Edits to a minibinder against ribosomal RNA large subunit methyltransferase H

The target, from a Paracoccaceae bacterium and possibly one domain of the protein: MHIHICAVGRMKRGPTLDLCADYQQRFNRNGRLLGFKTINLIEIETKTKSDQEMEAQSLERLIPKGTTLIGLDEFGEQLNSTEFAHLLKDMREQNKSDLGFVIGGADGLSPKFKSSCTKLISFGRMVWPHMLVRVMLSEQLYRASTILLKSPYHRV

The starting design, a 71-residue minibinder: SEESELSEQDRAFLVRFAAQGLLDAEALRKRRPTPEQVREIIRRFRERAAEEGFNPLWAEVVVAYLESYLQ

The two are predicted to dock like this:
């Protein structure tokens, strides 16, 4: 199963990018044993904060057709690490070819884009900075891979 | 544990600090903190992070975010 991290905004060099890359690299190593392919990063750049619909259209053009979408939204379902790991496992067991996690820009995801998501999840009822959400997602993906490896029976 | 591992204690600290409105992106944009106020938030964050043994890699991520208001 291909996993896509789909985000508005390009991450600059620094500690945030380094930590994301480290988690994603660790996930990629474990993911080979679990039937997950290397994380594909889909980033778009925007020049205006009020262009939520253009951001959505740009993401839609780059996201592989038929991708199952999970949006990150402050009012989404809060999952613990075990529940998040089970979400990944369930998608793999349903033979989904592509799973995309979507992170909006400073103004969040458009209502239209959220309606196309299979699920909305949250890391809390506050507005996390979208770059911090990307680090949180990367950490949760890595942690999920460690949980699933402790139960490799579920993969085979 | 790996150096980049975010423990349950680290997660709880991050959530508690965020609950004070010091990391909430919308709250900070509305406040429009002065550079002095941002530096004070960074100093308080670093002090509390050190006292609680918060993950140092994640601490630098939080500081980098807060420093973005100085630019």
């Amino acid at each position: 199963m291909h996993i896509h991290i789909c985000a508005v905004g390009r991450m600059k060099r620094g500690p945030t990018l380094d930590l994301c890359a480290d988690y994603q690299q660790r996930f990629n190593r474990n993911g080979r044993l679990l039937g997950f392919k290397t994380i594909n990063l889909i980033e778009i750049e925007t020049k205006t904060k009020s262009d939520q619909e253009m951001e959505a259209q740009s993401l839609e053009r780059l996201i592989p057709k038929g991708t199952t979408l999970i949006g990150l939204d402050e009012f989404g379902e809060q999952l613990n690490s075990t529940e998040f790991a089970h979400l990944l496992k369930d998608m793999r067991e349903q033979n989904k070819s592509d799973l995309g996690f979507v992170i909006g820009g400073a103004d969040g995801l458009s209502p239209k884009f959220k309606s196309s998501c299979t699920k909305l999840i949250s890391f809390g009822r506050m507005v996390w900075p979208h770059m911090l959400v990307r680090v949180m997602l990367s950490e949760q993906l890595y942690r999920a891979s460690t949980i699933l490896l402790k139960s490799p029976y579920h993969r085979v | 544990s790996e150096e980049s591992e975010l423990s349950e204690q680290d997660r709880a600290f991050l959530v508690r600090f965020a609950a004070q409105g010091l990391l909430d992106a919308e709250a900070l944009r509305k406040r429009r903190p002065t550079p002095e106020q941002v530096r004070e938030i960074i100093r308080r964050f670093r002090e509390r992070a050190a006292e609680e043994g918060f993950n140092p890699l994640w601490a630098e991520v939080v500081v980098a975010y807060l420093e973005s208001y100085l630019q």

The site included a helical face of the target, with P15, T16, L19, Y23, L132, V135 and M136 bordered by the charged D22, R26, E139 and R143, and a loop running through M126, V127, W128 and P129. The starting binder covered the helical face with its N-terminal segment and fourth helix, and met the loop with its first two helices and the turn between them. All structures and outcomes here were computed, not measured.

Round 1 made the edit R11K in the binder's first helix, and predicted binding was greatly reduced. Arginine had formed a salt bridge with the target's E139 while lying near the like-charged R143. Lysine kept the unfavorable neighbor and lost the bridge, and binder L57 came off target L19. Positive charge alone was evidently insufficient, perhaps because this pairing needs arginine's longer reach. The starting design remained the running best.

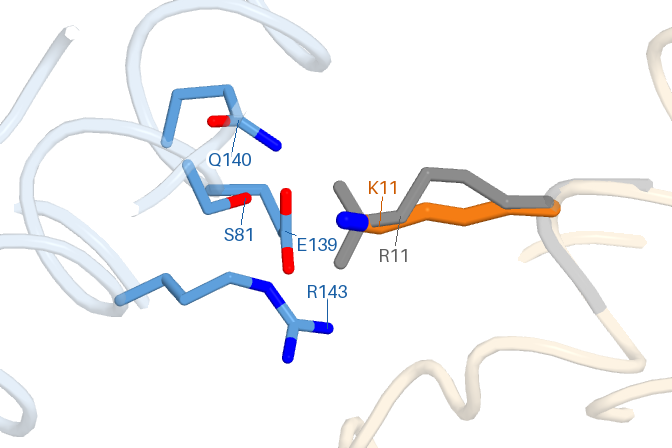
R11K near target E139, Q140 and R143, with the old side chain in gray, the new one in orange and target residues in blue. Here and below, any dashes link polar atoms that lie close in one sampled model; the text follows the consensus of the predictions, so the two can differ.

Round 2 tried V61I in the fourth helix, which was expected to reduce affinity sharply. Valine had rested against the target's P15, T16 and L19. With isoleucine the binder could not be placed reliably, so there were no new contacts to interpret. The space may be too snug for an extra carbon. Valine stayed.

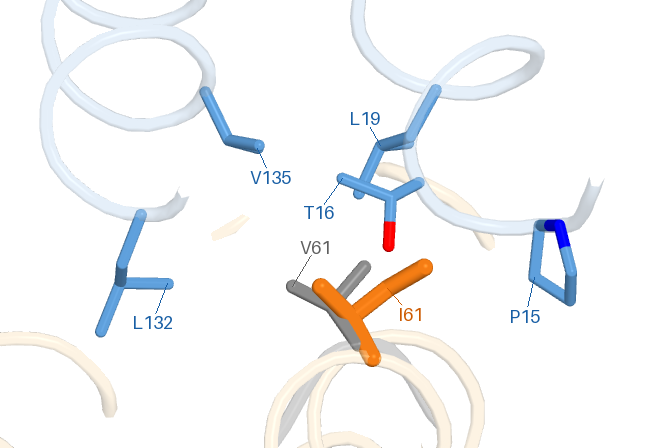
V61I with target P15, T16, L19, L132 and V135.

Round 3 introduced V15Y in the first helix, and predicted binding improved. Valine had made no consistent contact, whereas tyrosine lay against the target's F123, W128 and M136 and hydrogen-bonded to the F123 backbone. A long aromatic side chain with a polar tip probably suits this hydrophobic patch and its available backbone. Binder L23 also gained contact with target W128, while binder L14 lost it. This became the running best.

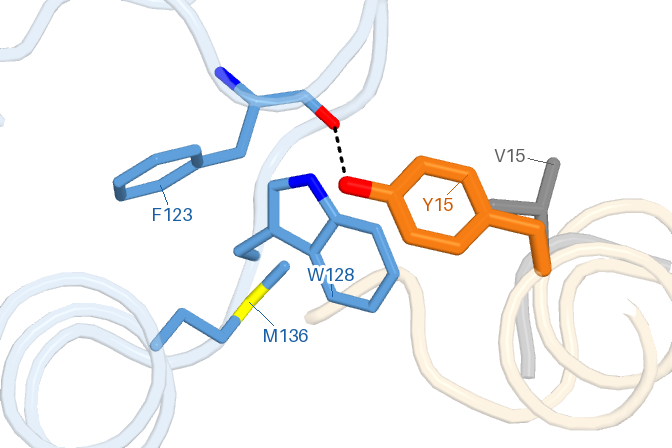
V15Y with target F123, W128 and M136.

In round 4, E26Y in the second helix greatly reduced predicted binding. The glutamate had leaned on the target's V127. The tyrosine variant had no dependable bound arrangement, leaving the cause uncertain, although a bulky ring may be hard to accommodate beside that loop. The edit was dropped.

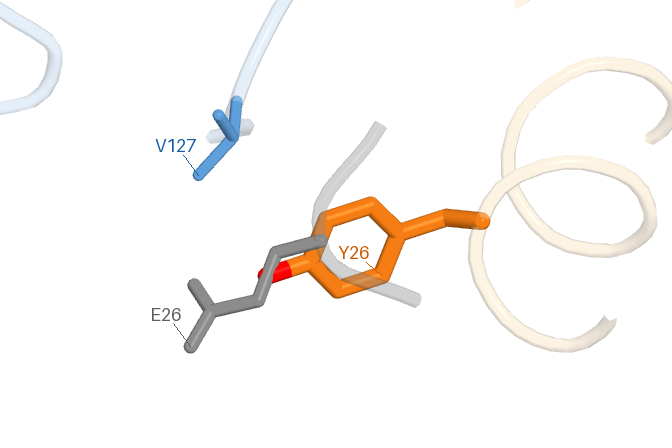
E26Y beside target V127, with the variant overlaid on the earlier design's pose.

Round 5 made S4V in the N-terminal segment, an edit expected to enhance affinity. Serine had hydrogen-bonded to the target's D22 and touched Y23. Valine gave up the D22 bond, kept the backbone hydrogen bond to Y23, and nestled against L19, Y23 and R26. Covering that partly nonpolar surface seems to have been worth more than the serine's polar contact. S4V joined V15Y in the running best.

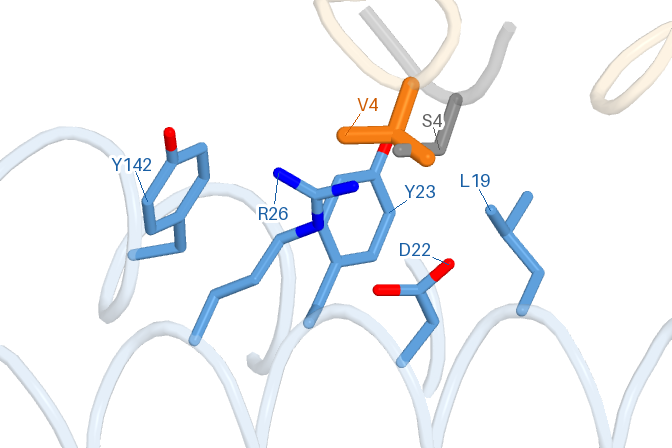
S4V with target L19, D22, Y23, R26 and Y142.

Round 6 tested D24S in the turn before the second helix, and predicted binding was reduced. Aspartate had contacted the target's M126 and V127 and hydrogen-bonded to the V127 backbone; serine only grazed V127. The backbone-to-backbone bond between binder A25 and target V127 also disappeared, as did the contacts of binder V4 with target L19 and binder Y15 with target M136. The aspartate probably helps align the turn with the target loop, and it was retained.

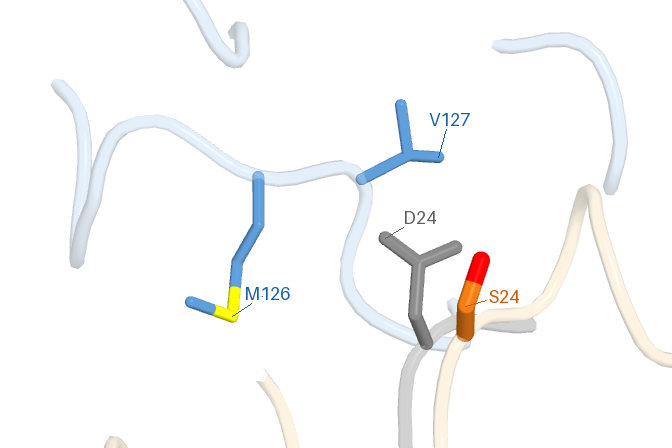
D24S with target M126 and V127.

Round 7 combined E2T near the N-terminus with Y65V in the fourth helix, and together they improved predicted binding. Threonine lost the glutamate's salt bridge with target R26 and found no lasting partner, while valine touched target P129 as tyrosine had. Binder L23 gained target L132 and binder A25 gained packing on V127, but binder L57 left target L19 and binder E26 approached the like-charged E74. The binder may have settled closer to the loop, though neither edit could be credited separately. Both entered the running best.

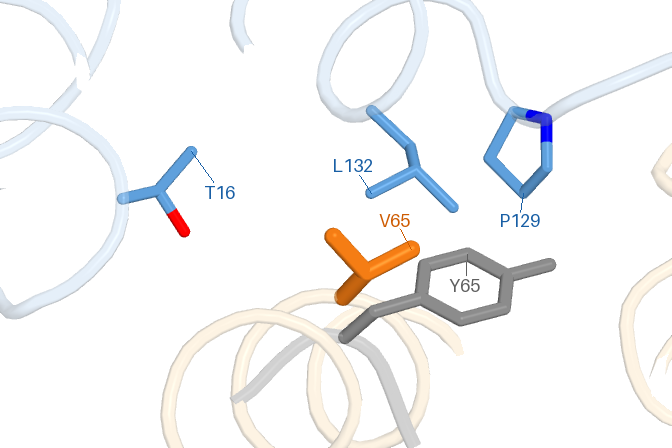
Y65V with target T16, P129 and L132.

Round 8 tried V61S, which was expected to reduce affinity. Serine hydrogen-bonded to the backbone of target P15, and the residue touched T16 and bonded to it through its own backbone, but valine's packing on P15 and L19 was gone. The new bonds apparently did not repay the lost nonpolar contact. With the isoleucine result, this suggested a site suited to valine's size and hydrophobicity, and valine was kept.

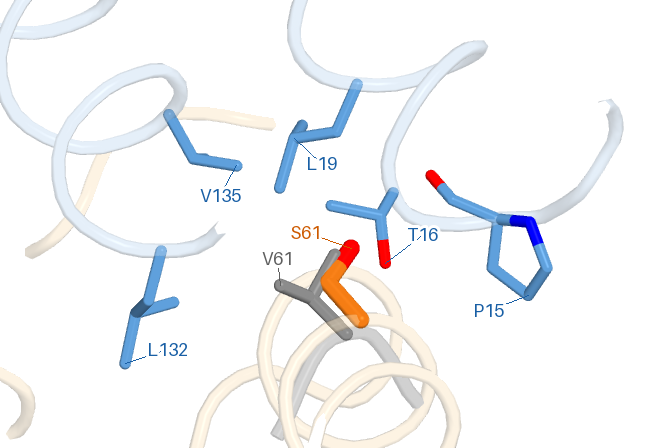
V61S with target P15, T16, L19, L132 and V135.

With D24L in round 9, predicted binding was reduced. Leucine cannot make aspartate's side-chain hydrogen bond to the target's V127 backbone, and it made no persistent contact at all. Binder E5 and L6 picked up target Y153, and binder E26 moved away from target E74, evidently without compensating. Since neither serine nor leucine could stand in, the carboxylate's shape and bonding probably matter. The running best was unchanged.

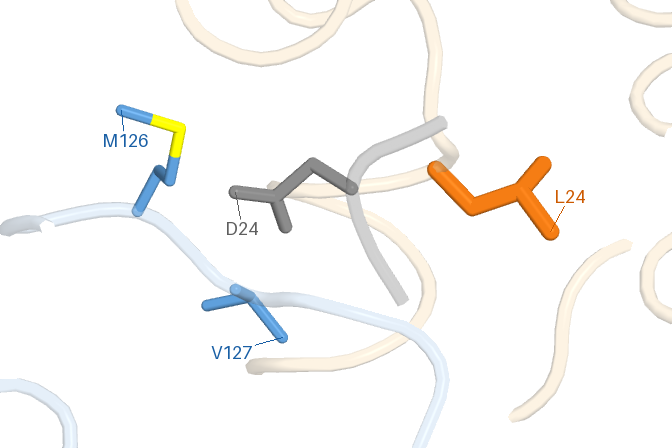
D24L with target M126 and V127.

Round 10 made V4E, and predicted binding fell. Glutamate kept the backbone bond to target Y23 and formed a salt bridge with R26, but it sat near the negative D22 and lost valine's packing on L19 and Y23. Binder Y15 also lost target M136. With opposite charges so close together on the target, a neutral hydrophobic side chain seems the better match, as the comparison with serine had also suggested. Valine stayed.

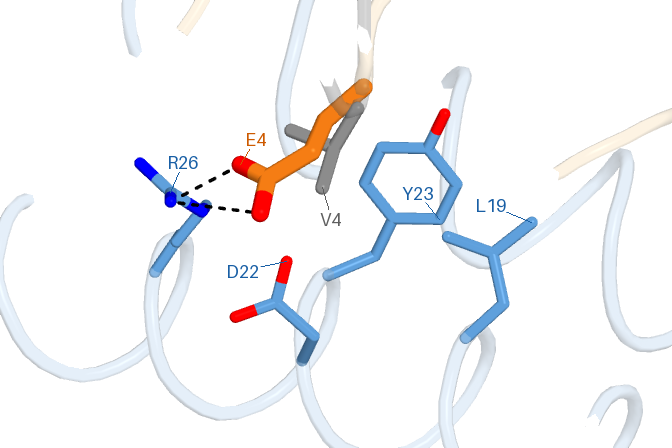
V4E with target L19, D22, Y23 and R26.

Round 11 paired D24L with E26R, a combination expected to reduce affinity greatly. Neither new side chain held a contact with the target. The arginine removed the like-charge pairing with target E74 but formed no salt bridge there, and both positions lost V127. Binder A25 lost its backbone bond to V127 and its contact with P129, and binder L23 lost L132. The drop exceeded that of D24L alone, suggesting that E26R added harm in this background. Neither edit was kept.

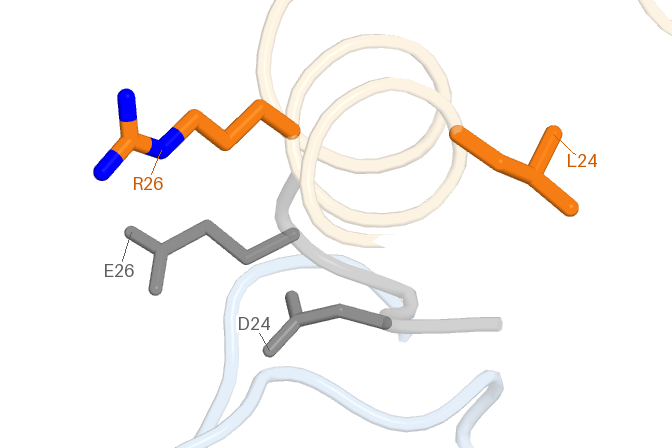
D24L and E26R, with the old binder overlaid on the new pose and no target residue near enough to draw.

In round 12, L23K in the turn reduced predicted binding steeply. Leucine had fitted against the target's W128, P129 and L132, a nonpolar cluster where a charge would be costly to bury. Lysine made no stable contact, and the neighboring binder residues D24 and A25 both lost their hydrogen bonds to target V127. The leucine likely anchors the whole turn, and it remained.

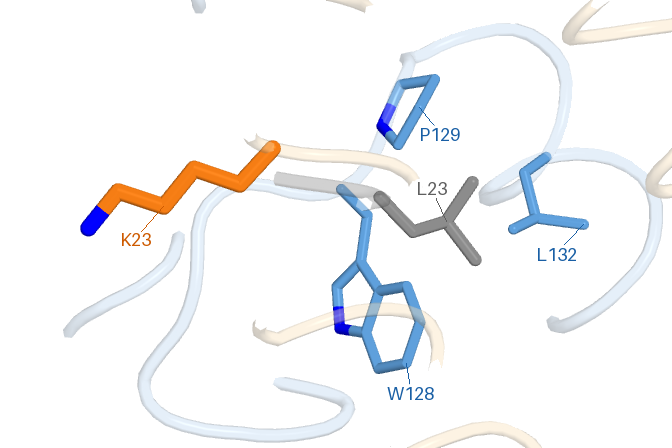
L23K with target W128, P129 and L132.

Round 13 placed A25W at the start of the second helix, and predicted binding was much reduced. Tryptophan still touched the target's V127 and P129, but alanine's backbone-to-backbone bond with V127 was lost. So were binder D24's bond to V127 and binder L23's contacts with W128 and L132. The large ring probably held the two backbones apart. The edit was discarded.

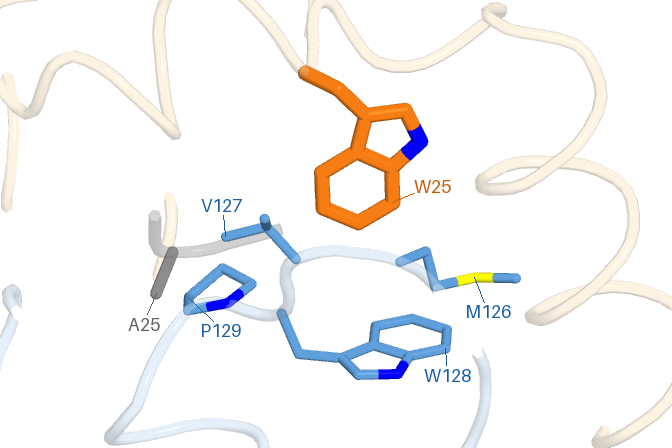
A25W with target M126, V127, W128 and P129, with the old binder overlaid on the new pose.

Round 14 made W58M and E60V in the fourth helix, and the pair was expected to reduce affinity. Methionine retained contact with target L19, Y23 and V135 but lacked tryptophan's reach to M136 and E139 and its hydrogen bond to Y23. Valine touched target P15, as glutamate had. Binder Y15 lost its F123 bond and M136 contact, and binder V61 lost P15, while binder E8 gained a salt bridge with target R143 and binder D24 touched M126. Losing the broad indole is a plausible cause, but the edits were not separated. Both were dropped.

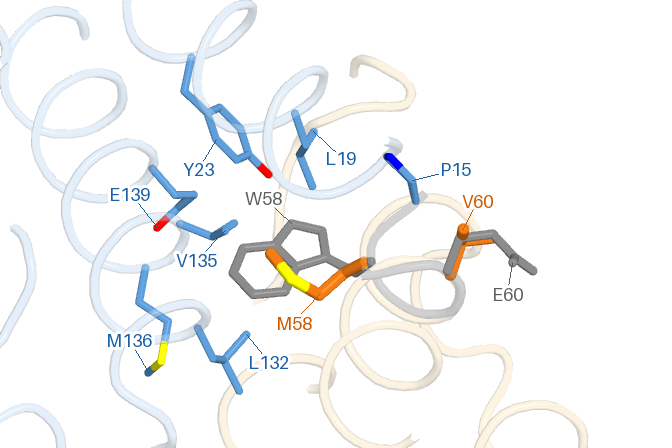
W58M and E60V with target P15, L19, Y23, L132, V135, M136 and E139.

Round 15 tried R29Y in the second helix, and predicted binding dropped sharply. In the running best, arginine formed a salt bridge with the target's D107 and hydrogen-bonded to the A106 backbone. Tyrosine merely rested on A106. Binder D24 also lost its hold on target V127, and binder E26 moved away from E74. The arginine may tether this helix and so steady the adjacent turn. It was retained.

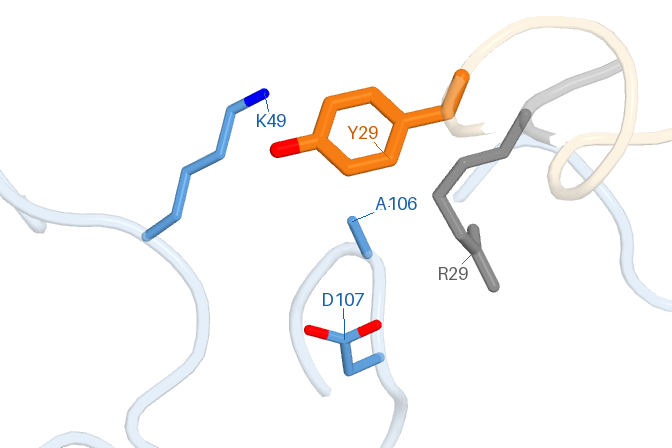
R29Y with target K49, A106 and D107.

Round 16 made L14Y in the first helix, which was expected to reduce affinity considerably. Leucine, by then back against target W128, gave way to a tyrosine that also reached L132 and M136. However, binder L23 lost L132 and binder D24 lost its bond to V127. The ring probably intruded on the space used by L23, gaining local contact at the turn's expense. Leucine stayed.

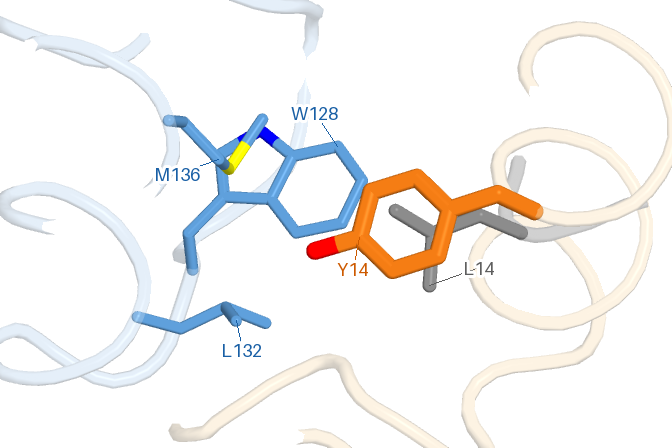
L14Y with target W128, L132 and M136.

The overall best was the design from round 7, carrying E2T, S4V, V15Y and Y65V. Its predicted binding was greatly improved over the start, and its interface was modelled with confidence.

Its sequence: STEVELSEQDRAFLYRFAAQGLLDAEALRKRRPTPEQVREIIRRFRERAAEEGFNPLWAEVVVAVLESYLQ

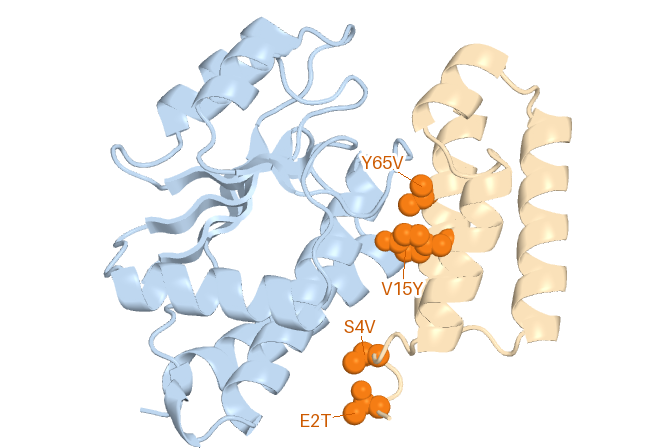
The final complex, with the target in pale blue, the binder in pale orange and the side chains that differ from the start as orange spheres.

For this target, the predictions favor a closely fitted turn against the V127 to P129 loop. On the binder, that means leucine at 23 for the nonpolar cluster, aspartate at 24 to bond to the V127 backbone, and a small residue such as alanine at 25 so the backbones can meet. Tyrosine at 15 covers the target's F123, W128 and M136, while position 14 is better left as leucine. On the helical face, they favor valine at binder positions 4 and 61 and probably tryptophan at 58. Binder arginines at 11 and 29 supply salt bridges to target E139 and D107. Threonine at 2 and valine at 65 are supported only as a pair.

The predictions argue against aromatic bulk at binder positions 14, 25, 26 and 29, charge at 4 and 23, lysine at 11, and either enlarging 61 or making it polar. They also disfavor gaining a local contact at the cost of the hydrogen bonds to target V127.